# A nanobody against an archaeal arsenate reductase

The target was the archaeal arsenate reductase ArsC: MKLYHNPRCSKSRQTLDLVNNESPEIVLYLKNPLSKQQIKDLITRLKDPISELIRWGDKEAPNKPEHIDSGVIIDILVENPKLMQRPILDNGKVAIICRPPEKSLDLF

The starting nanobody, numbered sequentially along its chain, was: QVQLQESGGGLVQPGGSLRLSCAASGSISSHSYFGWYRQAPGKQREPVAISGPRGKNYYAEPVKGRFTISRDNAQNKVYLQMNSLKPEDTAVYYCWLYLRRQGSYSWGQGTQVTVSS

Co-folded model of the target and the binder:
């Protein structure tokens, strides 16, 4: 089980507190960015709409396209990992965006 | 907007039990997550127990094995059974629901629990 974590994000810290007893692997994706293949694999497990993987409200985000496929998501995140929505909890079969943090309970 | 009302608080001796109830004014079927937070005087609000629709319940470490969260979807109620109460459990207890449609929480008014000799 992996937690894609940003320690500066309050929802990411709240999620860590809820799942700490499951001893997740903490992935500091801003320090060690995901590869193109890792992003592809994450998208295949994501239960949420893939468009939600991008922080479209961030000042550095591109204008949101009318059509969003995995290729668009991958290109954005390879260029700027900061734009990935967080936290993400991933049990190896299913990944979810934990907004709200309590959504993490769905993977136990 | 769903309204929440807590009940069942009060004064109890150490080792005693209380059952808190939280009544919702409307259907809770659209609410996936609900639970209890508590706030002791001069402290920040902290989670106590959280229930999801398909997941495990969360319990804060100080209450594990002593508290049990449950729900009755037909009656739109959430419960917190509190056993083996300690003075450290003294706080105002708030129930809450996460409202999926609005992306926000709904909070009750709180019920006082006091554990003392």

All structures and binding outcomes described here were computed predictions, not measurements.

## The tyrosines and the CDR2 surface

The binder was modified by Tyr33→Gly + Tyr58→Phe, and its predicted affinity fell below that of the starting design, which served as the reference. Tyr33 in CDR1 had packed against the target's Glu102 and Lys103 and hydrogen-bonded to Asp106, while Tyr58 in CDR2 had covered target Leu18 and Leu105. The mutant could not be placed reliably, but removing the whole Tyr33 side chain was plausibly the costlier change.

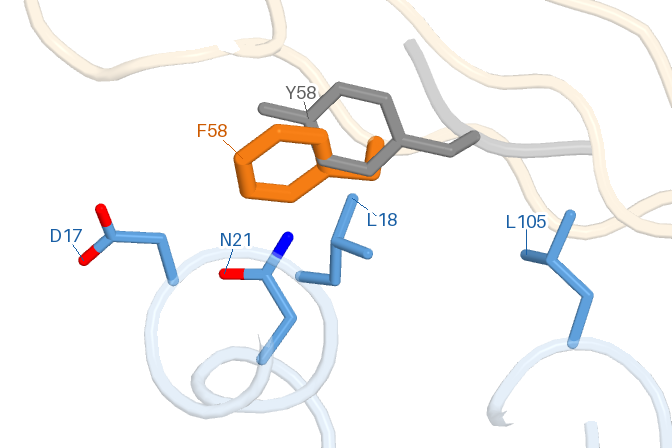
Tyr58→Phe is shown near target Leu18 and Leu105, with the old side chain gray, the new one orange and target residues blue. Only one of the repeated predictions is pictured each time, with dashes for its possible hydrogen bonds; a bond that most other predictions lack is treated as absent in the text.

The computed affinity of the Ile50→Met mutant came out behind the reference. Ile50 in CDR2 had rested on target Glu102 and Leu105, and methionine gave no dependable pose. Since both side chains are hydrophobic, the compact, branched shape of isoleucine probably mattered.

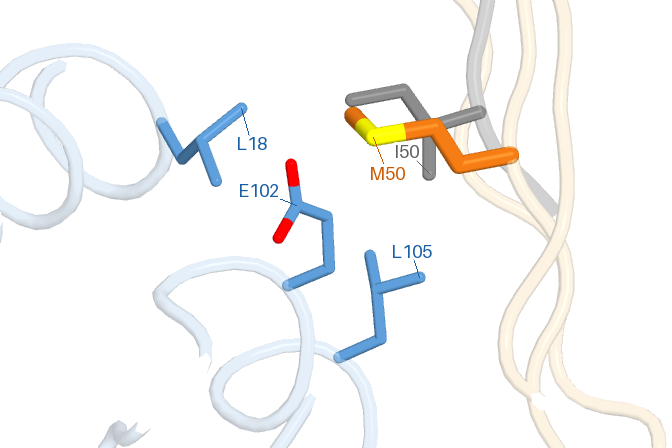
Ile50→Met is shown with target Leu18, Glu102 and Leu105.

Upon Arg54→Lys + Lys56→Met + Tyr58→Ile, the complex was predicted to form less readily. Binder Arg54 had lain near the like-charged target Lys47, a repulsion that lysine would not remove, and Lys56 had leaned on target Phe108. The new contacts were uncertain, and the loss could not be assigned among these CDR2 mutations.

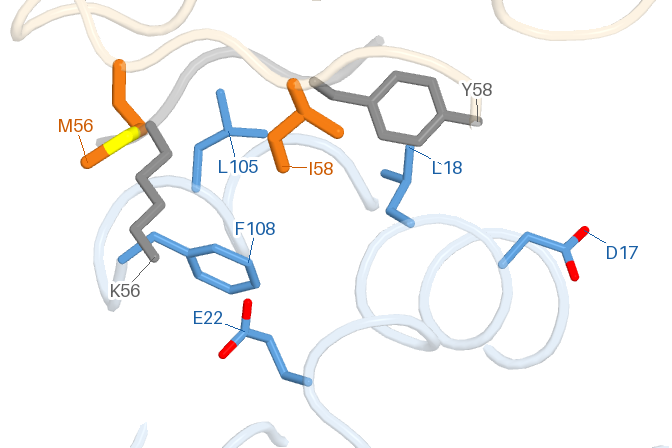
Tyr58→Ile and Lys56→Met appear beside target Leu18, Leu105 and Phe108.

In modelled binding, the Tyr58→Asn + Tyr105→Phe mutant was severely impaired. Tyr105 in CDR3 had both packed on and hydrogen-bonded to target Glu102, and phenylalanine lacks the hydroxyl for that bond. Asparagine offered little to cover the target leucines, although no trustworthy pose emerged to test either explanation.

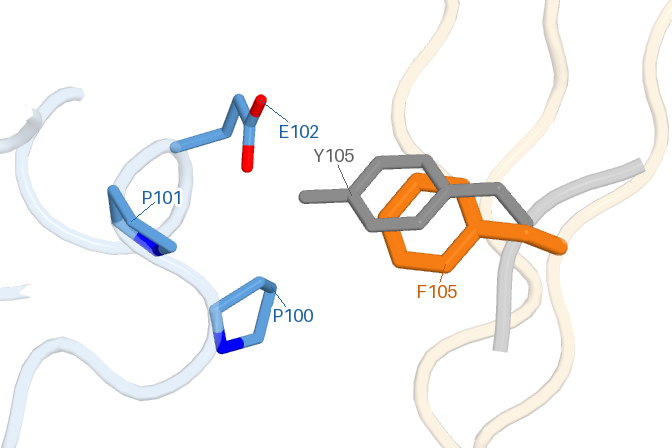
Tyr105→Phe, laid onto the reference pose, is shown with target Pro100, Pro101 and Glu102.

## The face opposite target Glu102 and its margins

Against the reference, Tyr33→His + Ile50→Glu + Tyr98→Glu likely lost on predicted binding, and by a wide margin. Tyr98 in CDR3 had packed on target Pro100, close to where Tyr33 and Ile50 met Glu102. The mutant's placement was unresolved, but putting carboxylates on a packing surface beside a target glutamate would be expected to bring repulsion and a cost in stripping away water.

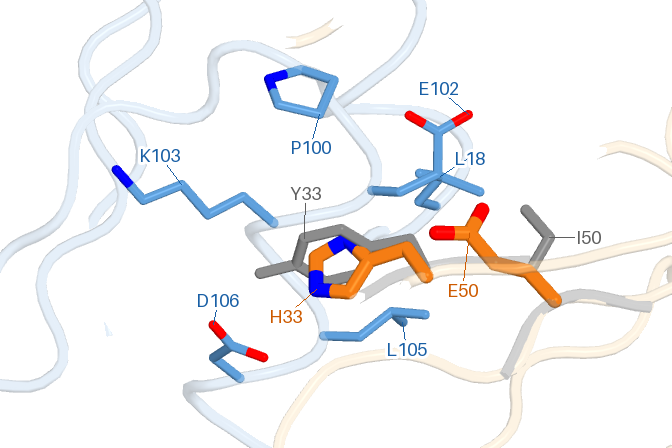
Tyr33→His and Ile50→Glu, laid onto the reference pose, face target Glu102, Lys103, Leu105 and Asp106.

With Lys56→Arg + Tyr58→Lys, the binder was expected to bind less tightly. Arginine preserved the charge and long stem of the residue beside target Phe108, whereas lysine removed the ring from Leu18 and Leu105. The latter seemed the likelier cause, though no firm pose was obtained.

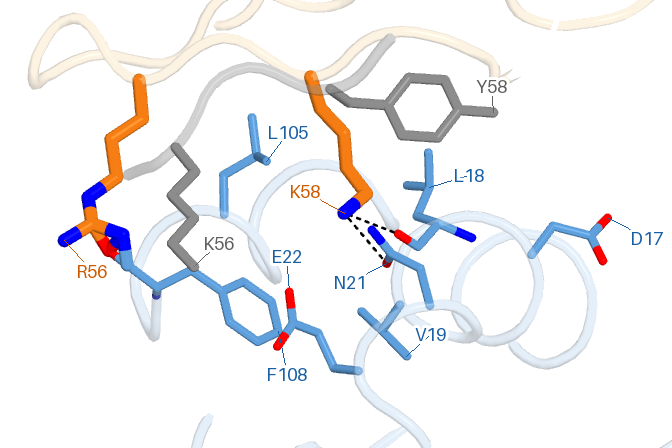
Tyr58→Lys and Lys56→Arg are shown near target Leu18, Glu22, Leu105 and Phe108.

The mutations Tyr33→Gln + Tyr98→Phe + Tyr105→Val lowered the predicted affinity. Phenylalanine kept a ring for target Pro100, but glutamine and valine gave up the aromatic surfaces that had met Glu102. Without a reliable model, their separate effects remained unknown.

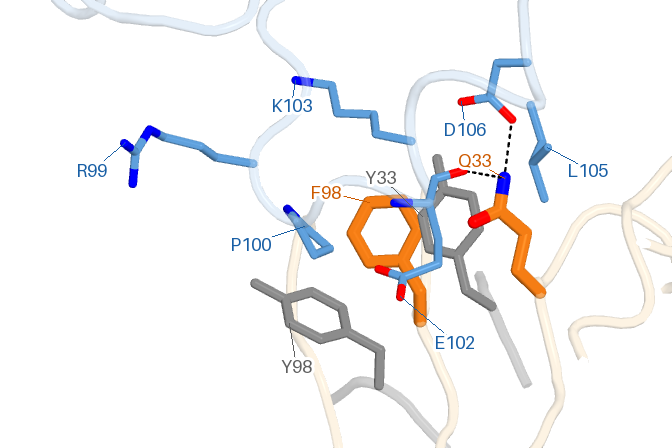
Tyr33→Gln and Tyr98→Phe appear with target Pro100, Glu102, Lys103 and Asp106.

The Tyr33→Phe + Ile50→Leu + Tyr105→Phe mutant trailed the reference in computed affinity and had no well-defined pose. Though conservative, these mutations removed the hydroxyls available to target Asp106 and Glu102 and shifted the branch point at position 50. Hydrophobic bulk alone apparently did not suffice on this face.

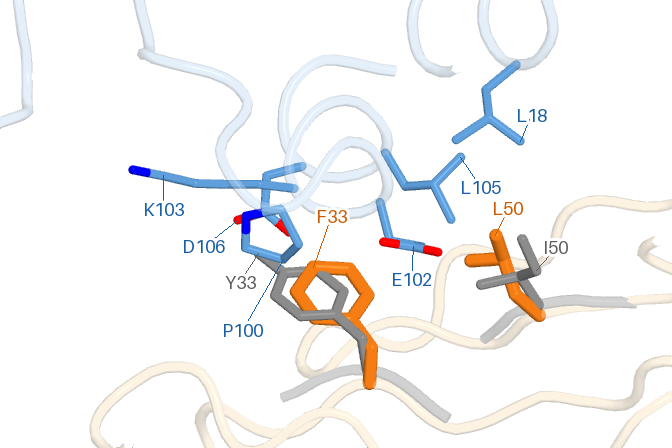
Tyr33→Phe and Ile50→Leu, overlaid on the reference pose, are shown with target Glu102, Leu105 and Asp106.

After Tyr33→Arg + Tyr58→His + Tyr105→Phe, the modelled complex formed less readily. Arginine might in principle have paired with target Glu102 or Asp106, but it would also have lain near Lys103. The new contacts could not be established, and the starting design remained the reference.

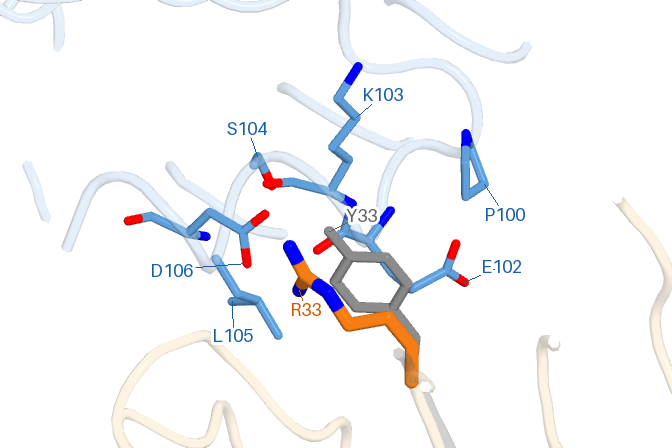
Tyr33→Arg, overlaid on the reference pose, is shown among target Glu102, Lys103 and Asp106.

## The loops at the rim

Predicted binding of the Ser32→Asp + Lys56→Arg + Tyr105→Gln mutant was improved, and it became the reference. Arg56 kept the packing on target Phe108 and added a hydrogen bond to its backbone. Gln105 lay against target Pro100 in place of Glu102, which gained a hydrogen bond from the binder's framework Tyr37. Binder Pro47 also met target Leu18, and Tyr98 reached Lys103. Position 32 in CDR1 made no lasting contact before or after. No single mutation could be credited, but Tyr105 was evidently replaceable.

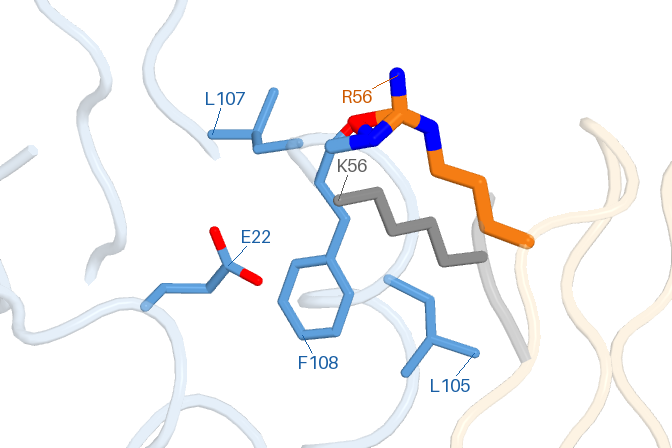
Lys56→Arg is shown with target Glu22, Leu105, Leu107 and Phe108.

Set against this reference, Gly103→Arg likely tied on predicted binding and was not kept. The CDR3 glycine had made no stable contact, whereas arginine formed a salt bridge with target Glu52. Meanwhile, binder Tyr33 lost its packing on Asp106 and Tyr98 its packing on Lys103, which may have offset the new ion pair.

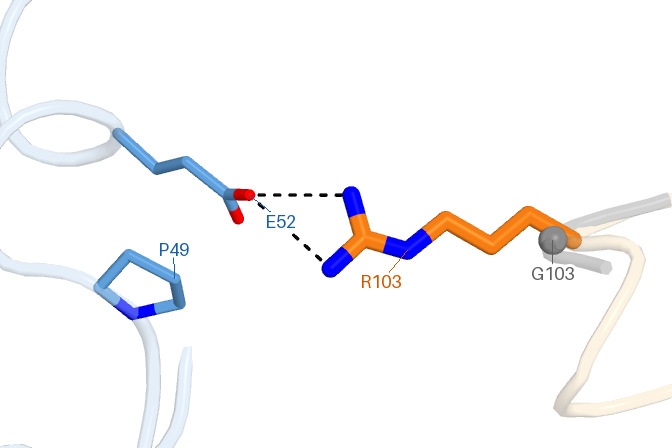
Gly103→Arg appears with target Pro49 and Glu52.

## CDR2 and the target leucines

With Phe34→Met + Tyr58→Lys + Leu99→Asp, the binder was expected to bind far less tightly, and its pose was uncertain. Only Tyr58 had been in steady contact with the target, at Leu18 and Leu105. Changing Phe34 in CDR1 and Leu99 in CDR3 may additionally have disturbed the nanobody's own structure.

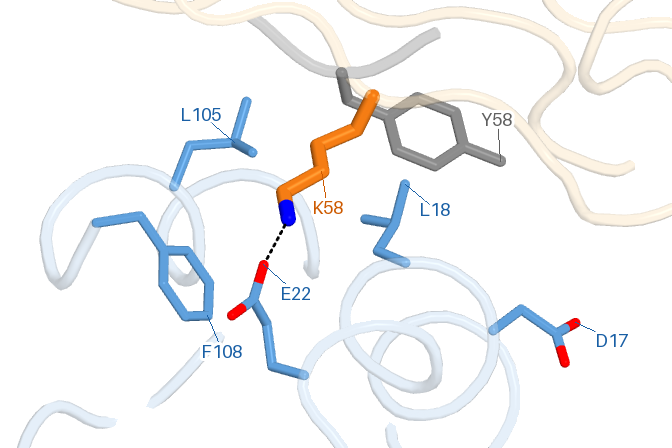
Tyr58→Lys is shown near target Leu18, Glu22, Leu105 and Phe108.

When the binder was modified by Tyr58→Arg alone, its predicted affinity dropped steeply, and no credible pose was found. In this background, arginine apparently could not make up for the ring's packing on target Leu18 and Leu105.

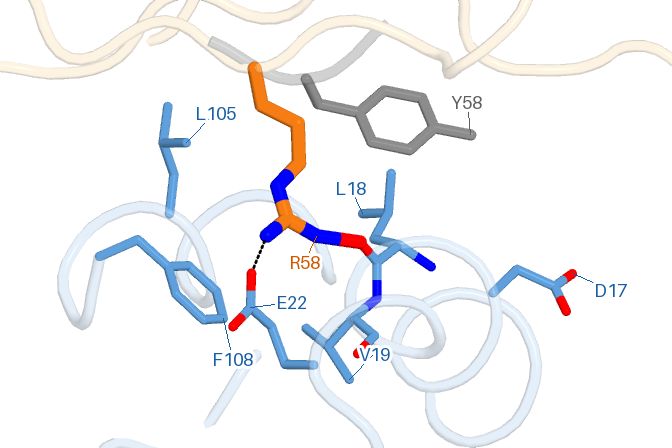
Tyr58→Arg is shown with target Asp17, Leu18, Glu22 and Leu105.

The computed affinity of the Ser51→Phe mutant came out far behind the reference. Binder Ser51 had only grazed target Leu105. The mutant could not be positioned with confidence, but a bulky ring may have crowded the interface or distorted CDR2.

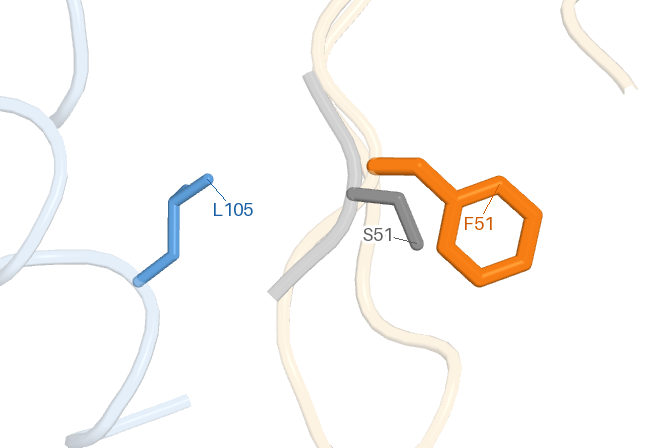
Ser51→Phe appears beside target Leu105.

Upon Asn57→Thr, the complex was predicted to form more readily, and this mutant became the reference. Asparagine had brushed target Leu105, and threonine brushed Phe108 as well, while binder Tyr33 lost packing on Asp106 and Tyr58 on Leu105. These contacts did not explain the gain; threonine's preference for extended strands may have steadied CDR2.

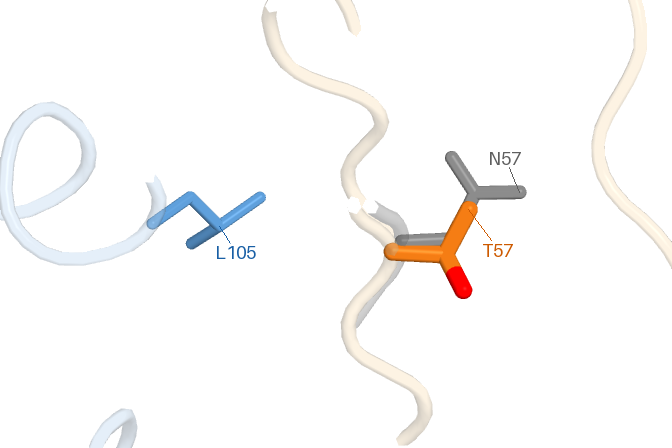
Asn57→Thr appears beside target Leu105.

## The charged periphery

The Gly103→Arg + Gln105→Glu mutant was improved in modelled binding and was carried forward. Arg103 again formed a salt bridge with target Glu52. Glu105, however, gave up glutamine's packing on Pro100 and sat near the like-charged Glu102, and binder Arg56 lost its hold on Phe108. The salt bridge was the evident new attraction, but it had brought no gain earlier, so the contacts accounted for the result only in part.

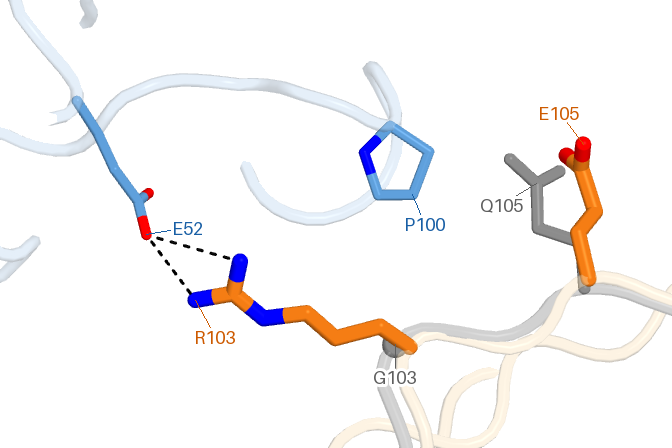
Gln105→Glu and Gly103→Arg are shown with target Glu52 and Pro100.

Against that reference, Pro53→Asp + Tyr58→Arg + Trp96→Met likely won on predicted binding and was retained. Tyr58 had by then packed only on target Leu18. Arg58 packed on Leu18, Glu22 and Phe108, hydrogen-bonded to Asn21 and the Leu18 backbone, and formed a salt bridge with Glu22. In CDR3, Met96 kept tryptophan's contact with Glu102 and added Pro100, while Asp53 in CDR2 lost proline's light touch on Asp106.

The binder's framework also engaged further: Tyr37 packed on target Glu102, Gln44 hydrogen-bonded to Arg13, and the Arg45 backbone to Gln14. Binder Arg56 lost a bond to the Asp106 backbone, but the like-charge approaches of binder Arg100 to Lys103 and Glu105 to Glu102 disappeared. Since Tyr58→Arg alone had been strongly unfavorable, its fit here probably depended on the accompanying or intervening mutations, perhaps because the smaller Met96 let the binder settle differently.

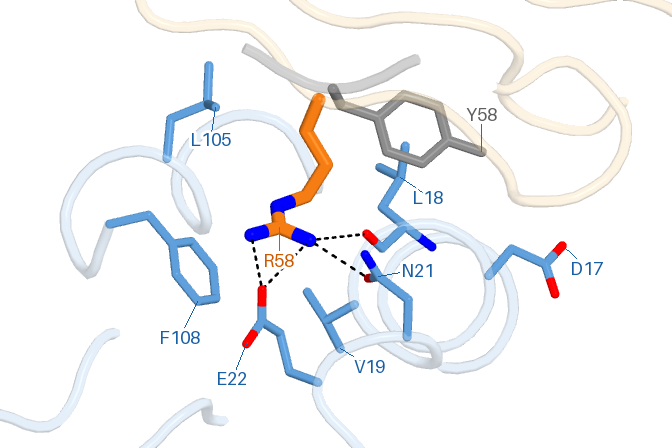
Tyr58→Arg is shown among target Leu18, Asn21, Glu22 and Phe108.

## The interface as a whole

This mutant was the best design overall, with a confidently modelled interface and predicted binding far better than at the start. It carried Ser32→Asp + Pro53→Asp + Lys56→Arg + Asn57→Thr + Tyr58→Arg + Trp96→Met + Gly103→Arg + Tyr105→Glu.

Its sequence was: QVQLQESGGGLVQPGGSLRLSCAASGSISSHDYFGWYRQAPGKQREPVAISGDRGRTRYAEPVKGRFTISRDNAQNKVYLQMNSLKPEDTAVYYCMLYLRRQRSESWGQGTQVTVSS

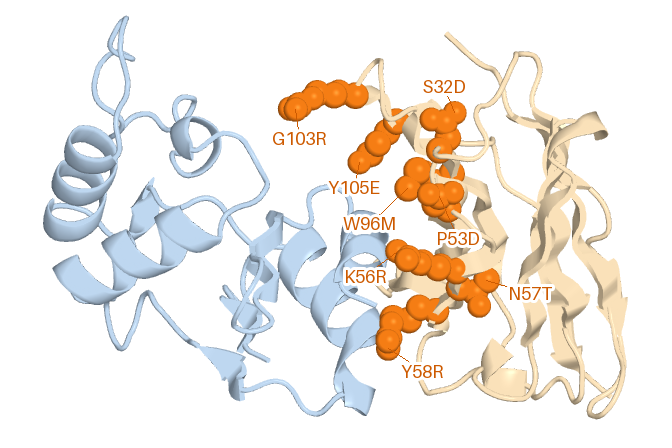
The whole complex is shown with the target pale blue, the binder pale orange and side chains that differ from the start as orange spheres.

The predictions favored an uncharged packing surface over the target's helical Leu18, Glu102 and Leu105 and the adjoining Pro100. On the binder, this meant a branched isoleucine at 50, methionine at 96, tyrosine at 98, and tyrosines at 33 and 37 to hydrogen-bond with Asp106 and Glu102. Every mutant lacking Tyr33 fared worse, although that residue was never changed alone. Framework Gln44, Arg45 and Pro47 extended the surface along the target helix from Arg13 to Leu18.

Around this core, the models favored long side chains of complementary charge: binder Arg58 with target Glu22, Arg100 with Asp106, Arg103 with Glu52, and Glu105 with Lys11. Threonine was preferred to asparagine at 57. The predictions argued against bulk at 51, methionine at 50, acidic residues at 50 and 98 together, and replacing Tyr58 in isolation, since arginine served there only in the company of other mutations.